Q: The target is the auto-transporter adhesin head GIN domain-containing protein from Sphingobacterium.

Target sequence: MKLFSVFLFFIALQSCTVQRIGKKEKGSLYINTSIPAHSSLAISTEDASPFSIETKKSSTGRLKILNESEEIEMEKDKTFTLNVNQKGNIVFLNQSDQGTNIQLRVYNHTSKIIQKTNLIH

Starting minibinder: QEPYLEGIIIVVIKRKGKPYEVIAYNLQGEKVDFPEGLSKEYFIKLAEEESDYPIEIFIYSKKDKFPKNTKLINELISELQ

The predicted pose of the binder on its target:
Amino acid sequence: MKLFSVFLFFIALQSCTVQRIGKKEKGSLYINTSIPAHSSLAISTEDASPFSIETKKSSTGRLKILNESEEIEMEKDKTFTLNVNQKGNIVFLNQSDQGTNIQLRVYNHTSKIIQKTNLIH
Amino acid sequence: QEPYLEGIIIVVIKRKGKPYEVIAYNLQGEKVDFPEGLSKEYFIKLAEEESDYPIEIFIYSKKDKFPKNTKLINELISELQ
């Protein structure tokens, strides 16, 4: 498709992040996204209620989980299943110079899920 | 064509039995006219090939201009909940 030549050149000057969002059986919310370099991704409930999260990192980038004052280093392709009880908030931290993909399944939530990405100073 | 110097967000919403919806937003999360030099059909095809997720969000930005518009993303998540 020759019409895409100008479009592809424009994209080459830009960073691309793809996020996919879906709701599947039993009300699970699936999020597949990239956490940019020097950034955090926070997942929370609107009313700070508890929820569960199943998460996996499919790339070699370094990510840490900050949950209830504990730090957990994520290993590539290892699934972590966590309960988020305190304040209904969990953070995925990318301190590296490279964007890193993460897969999330959020379930057992009773209020709306909020996603927020912040730069780390 | 240059109104997207900071970047652009392309959202594809897949709906059963209906044409897919393709929407362009600036990095502030404001809906903008779909750029003349871009093809909605290209993004529809790309979204079909990438997954069966009902919402695919393609974010194009300069390296140092990461979009901070969590409101748009959270509104899309809320539509699924």

A: All structures and outcomes here are computed predictions, so real binding may differ.

Q: What does K63L do? The binder's K63, in helix 2, only grazes target S15.

A: The variant is predicted to bind worse than the starting design, which remains the reference for comparison. It cannot be placed reliably on the target, so contacts offer no explanation.

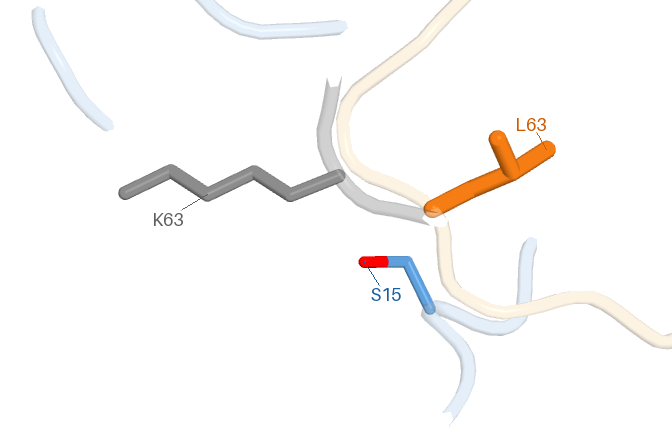
K63L near target S15, overlaid on the earlier pose, with the old side chain gray, the new one orange and the target blue. Throughout, dashed lines are the polar contacts of just the one model drawn; the text goes by what most predictions agree on, which may be fewer bonds.

Q: What about I55D, in binder strand 3? The isoleucine has no consistent target contact.

A: This is expected to be a much stronger binder and becomes the reference. D55 makes a backbone-to-backbone hydrogen bond with target K23. Binder L5, Y53 and I59 gain contacts with target C16, G22 and Q19, respectively, while binder F66 leaves target P36. Aspartate may suit this positively charged stretch and help the backbones pair.

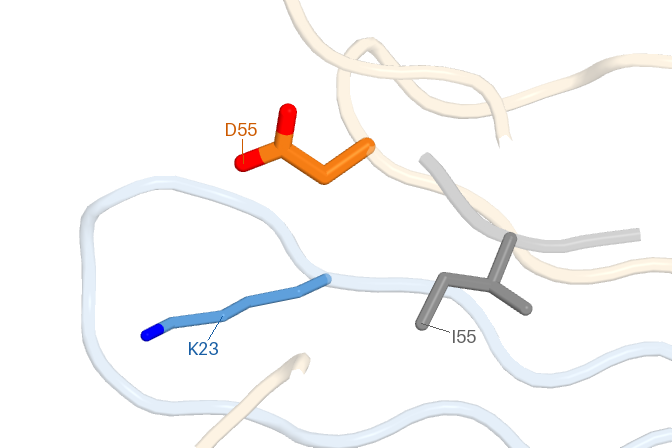
I55D beside target K23, with the old binder overlaid on the new pose.

Q: And T70E? In binder helix 3, T70 rests against target K116.

A: It is predicted to stabilize the complex and is carried forward with I55D. Glutamate keeps that contact, adding a salt bridge to target K116 and a hydrogen bond to the backbone of target T117. Its length and charge probably help it reach both partners.

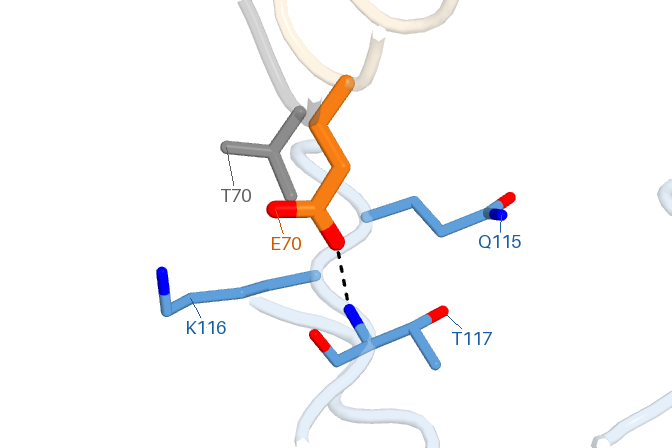
T70E with target Q115, K116 and T117.

Q: In binder strand 3, E56 forms a salt bridge with target R20 and touches G22. How does E56S fare?

A: Predicted binding is much worse, so E56 stays. Serine only brushes target I21 and G22, apparently lacking the reach and charge to hold R20. Binder P54 also loses contact with target K24.

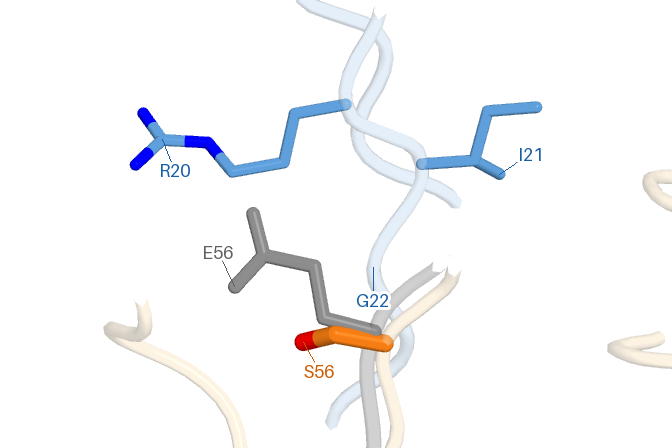
E56S with target R20, I21 and G22.

Q: Binder I59, on the same strand, lies against target Q19, and their backbones share a hydrogen bond. What happens with I59R?

A: A far weaker binder is expected, and the reference is unchanged. No reliable arrangement of the complex emerges, so a poor fit for the long, charged arginine is only a guess.

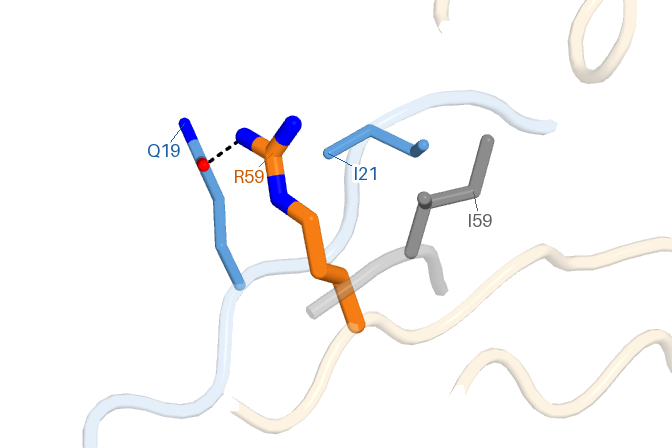
I59R with target Q19 and I21.

Q: What about Y53P? This binder loop tyrosine lies against target G22, K24 and Y30.

A: The substitution is predicted to destabilize the complex greatly and is dropped. Of those target partners, proline keeps only K24. Its small ring probably cannot cover the surface that the aromatic ring spans.

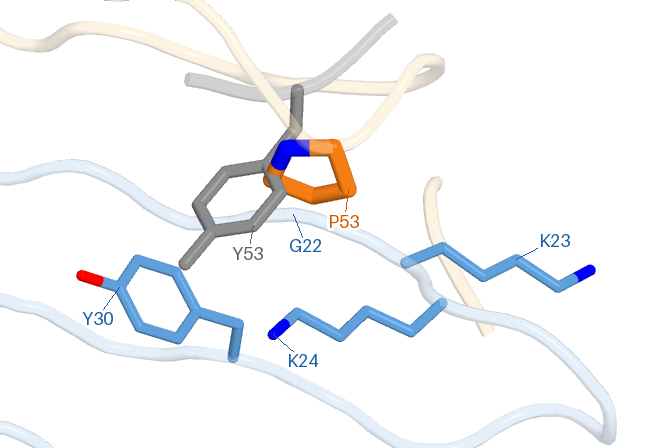
Y53P with target G22, K23, K24 and Y30.

Q: Suppose Y42E and E70P come together. Y42, in binder helix 1, touches target F9, while binder E70 engages target K116 and T117.

A: The pair is predicted to bind much worse, and neither is kept. E42 still touches target F9, while P70 sits against target P36 and T117 without glutamate's salt bridge or hydrogen bond. Proline may also disturb helix 3, but this variant cannot separate the two substitutions.

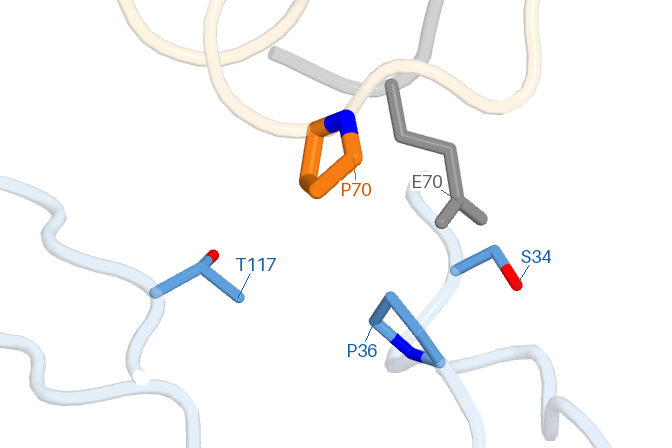
E70P with target S34, P36 and T117, with the old binder overlaid on the new pose.

Q: What does Y53D do to the binder loop, where tyrosine covers target G22, K24 and Y30?

A: It is expected to give a much weaker binder, so the reference stands. Aspartate forms a salt bridge with target K24, but the ring's packing disappears, as does the salt bridge from binder D52 to target R20. A charge pair seems a poor replacement for broad aromatic contact.

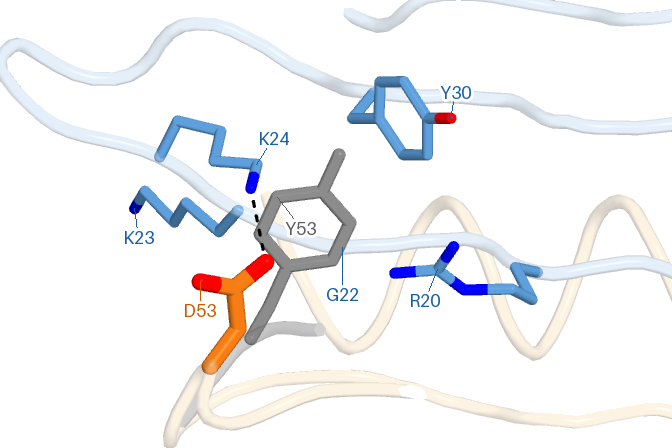
Y53D with target R20, G22, K23, K24 and Y30.

Q: And Y42D alone, where the binder's tyrosine meets target F9?

A: Predicted binding is about the same, and the substitution is not adopted. Aspartate still contacts target F9, suggesting that the ring is dispensable. The salt bridge between binder E70 and target K116 also goes, at little apparent cost.

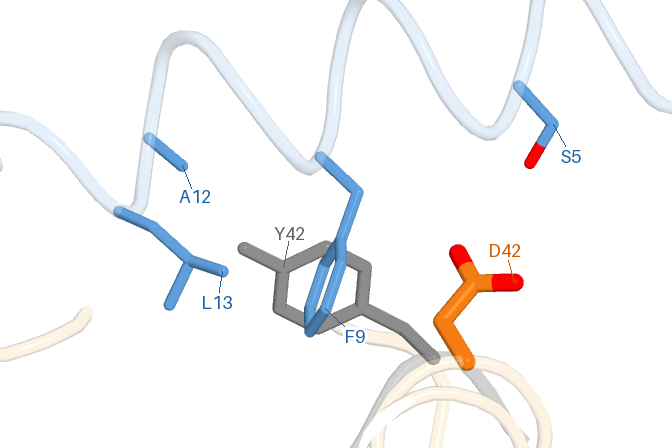
Y42D with target S5, F9, A12 and L13.

Q: How about P54Q with N74K? Binder loop residue P54 touches target K24. N74, in binder helix 3, contacts target I114 and hydrogen-bonds to the backbone of Q115.

A: Together they are predicted to destabilize the complex severely and are set aside. Q54 contacts target E25 instead, and K74 finds no lasting partner. Losing either the loop's rigidity or the asparagine's hydrogen bond could contribute.

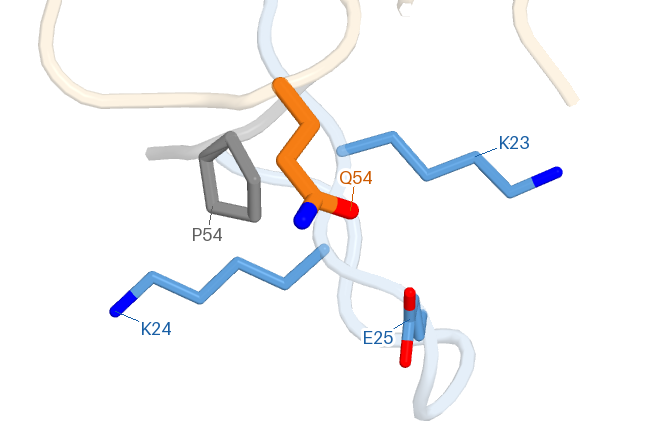
P54Q with target K23, K24 and E25.

Q: In the binder loop, D52 forms a salt bridge with target R20. What follows from D52P?

A: This variant is predicted to bind far worse, so D52 remains. Proline makes no steady contact with the target. The missing negative charge is a likely cause, although a more constrained backbone may also matter.

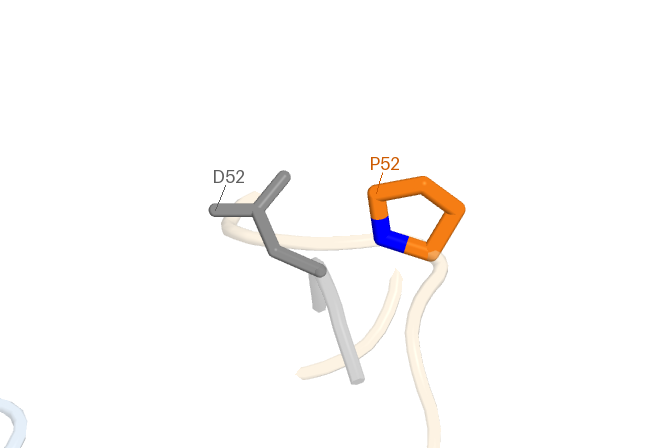
D52P, with the old binder overlaid on the new pose and no target residue near enough to show.

Q: What about L80D? In binder helix 3, the leucine nestles against target I21 and G22.

A: A weaker binder is expected, and L80 is retained. Aspartate instead contacts target K23, with a hydrogen bond from the binder backbone, while binder Q81 loses target L29. These new contacts probably fail to repay the loss of hydrophobic packing.

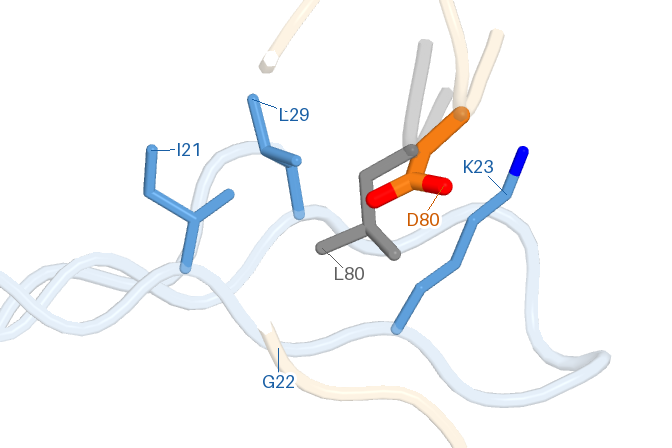
L80D with target I21, G22, K23 and L29.

Q: How do S51Q and F58L fare together? Binder loop residue S51 skims target R20, and F58 in strand 3 packs against that arginine.

A: They are predicted to bind worse than the reference, which stays. Q51 has no stable contact, while L58 still meets target R20. Leucine may support arginine less well than a flat ring does, but neither substitution is isolated here.

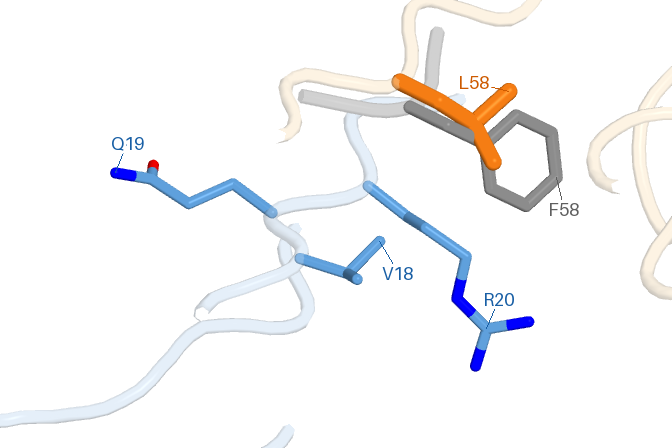
F58L with target V18, Q19 and R20.

Q: And D52P with D64P? Binder D52 pairs with target R20, while D64 in binder helix 2 just reaches target T17.

A: The prediction is a greatly destabilized complex, so both are discarded. P52 only grazes target R20, and P64 has no regular partner. D52P alone already carries a large predicted penalty, leaving the effect of D64P unclear.

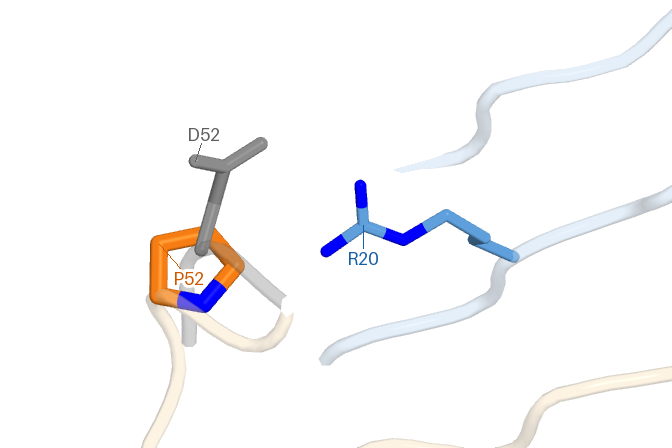
D52P beside target R20.

Q: What does E56W do, replacing the binder glutamate that pairs with target R20 and touches G22?

A: It is predicted to bind worse and is not kept. Tryptophan makes only glancing contact with target I21 and G22. Target R20 gains hydrogen bonds to the backbone of binder L46 and A47 but loses its salt bridges to binder positions 52 and 56. Bulk apparently cannot replace the charge.

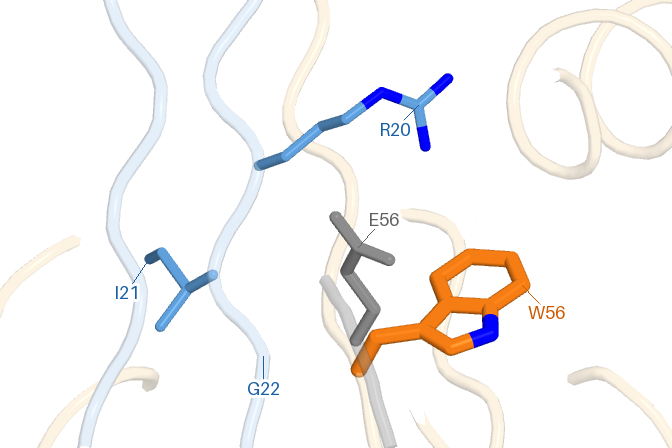
E56W with target R20, I21 and G22.

Q: What about Y53F with P67L? Binder Y53 covers target G22, K24 and Y30, while P67 in binder helix 2 has no persistent contact.

A: The variant is expected to be a stronger binder and becomes the reference. F53 keeps the tyrosine's partners and adds target K23, while L67 reaches target P36. Binder F66 shifts from target T117 to V18 and Q19. Added hydrophobic packing may explain the gain, though neither substitution can be credited alone.

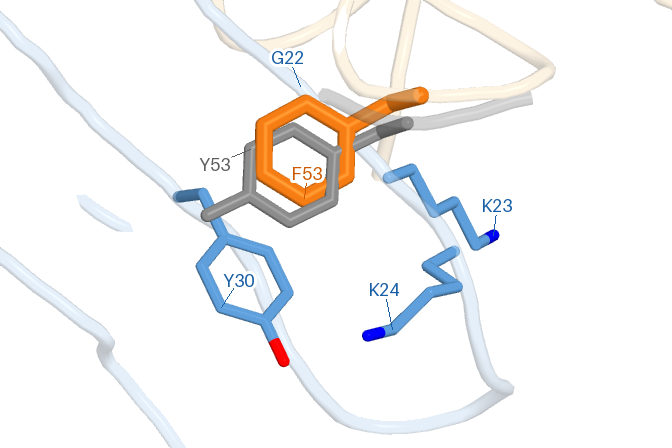
Y53F with target G22, K23, K24 and Y30.

Q: How does E56W fare in this reference, where binder E56 still engages target R20 and G22?

A: Here it is predicted to bind much worse, so glutamate stays. Tryptophan again scarcely reaches target I21 and G22. Binder E50 gains a salt bridge to target R20, but binder D52 loses its own, and binder F53 and P54 lose target K23 and K24, respectively. The disturbance seems to spread through the neighboring loop.

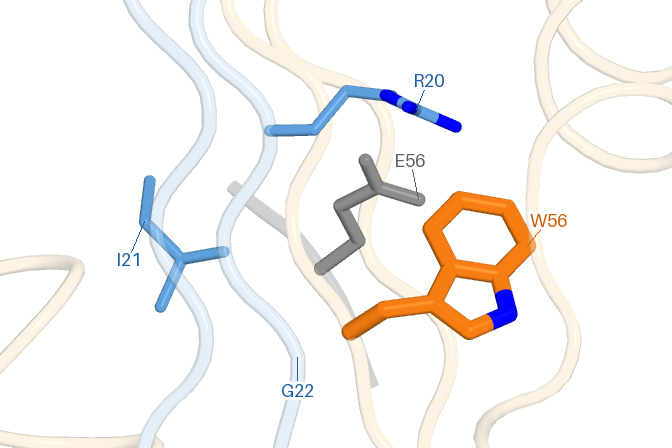
E56W shown with target R20, I21 and G22.

Q: And F58E, where the binder's strand 3 ring lies against target R20?

A: It is predicted to destabilize the complex greatly and is left out. E58 keeps the contact and forms a salt bridge with target R20, as does binder E50, but binder D52 and E56 lose theirs. The acids may simply compete for one arginine while the aromatic surface is lost.

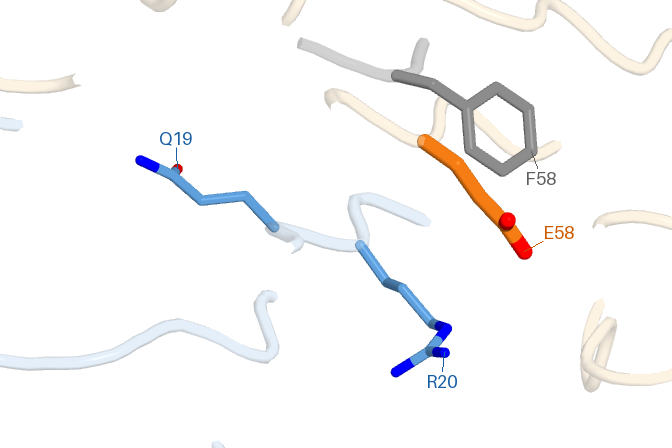
F58E with target Q19 and R20.

Q: Which design comes out best overall?

A: The one carrying Y53F, I55D, P67L and T70E. It is predicted to bind far better than the starting design, with a confidently modelled interface.

Its sequence: QEPYLEGIIIVVIKRKGKPYEVIAYNLQGEKVDFPEGLSKEYFIKLAEEESDFPDEIFIYSKKDKFLKNEKLINELISELQ

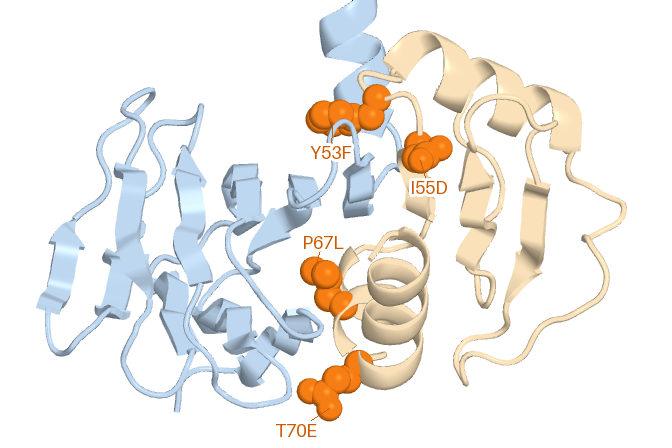
The final complex, with the target pale blue, the binder pale orange and side chains that differ from the start as orange spheres.

Q: What does this target want from a binder?

A: The predictions favor backbone pairing with the target's C16 to K23 stretch, through binder D55, I57, I59 and S61. Aspartate at binder position 55 brings the largest predicted gain. Around target R20, they favor acids at binder positions 52 and 56, with phenylalanine at 58. Binder position 53 suits an aromatic ring spanning target G22 to K24 and Y30, and the hydroxyl appears unnecessary.

On binder helix 3, they favor glutamate at 70 beside target K116, although its salt bridge is absent from the final model, and hydrophobic leucine at 80 against target I21. Binder N74 and Q81 hydrogen-bond to the target backbone, while binder L67 and I77 add packing, but their individual contributions are untested.

The predictions argue against proline at binder positions 52 and 53, acids at 53, 58 and 80, serine or tryptophan at 56, arginine at 59 and leucine at 63. Although this target surface is rich in positive charge, added negative charge appears to help only where it preserves the aromatic and hydrophobic packing at the heart of the interface.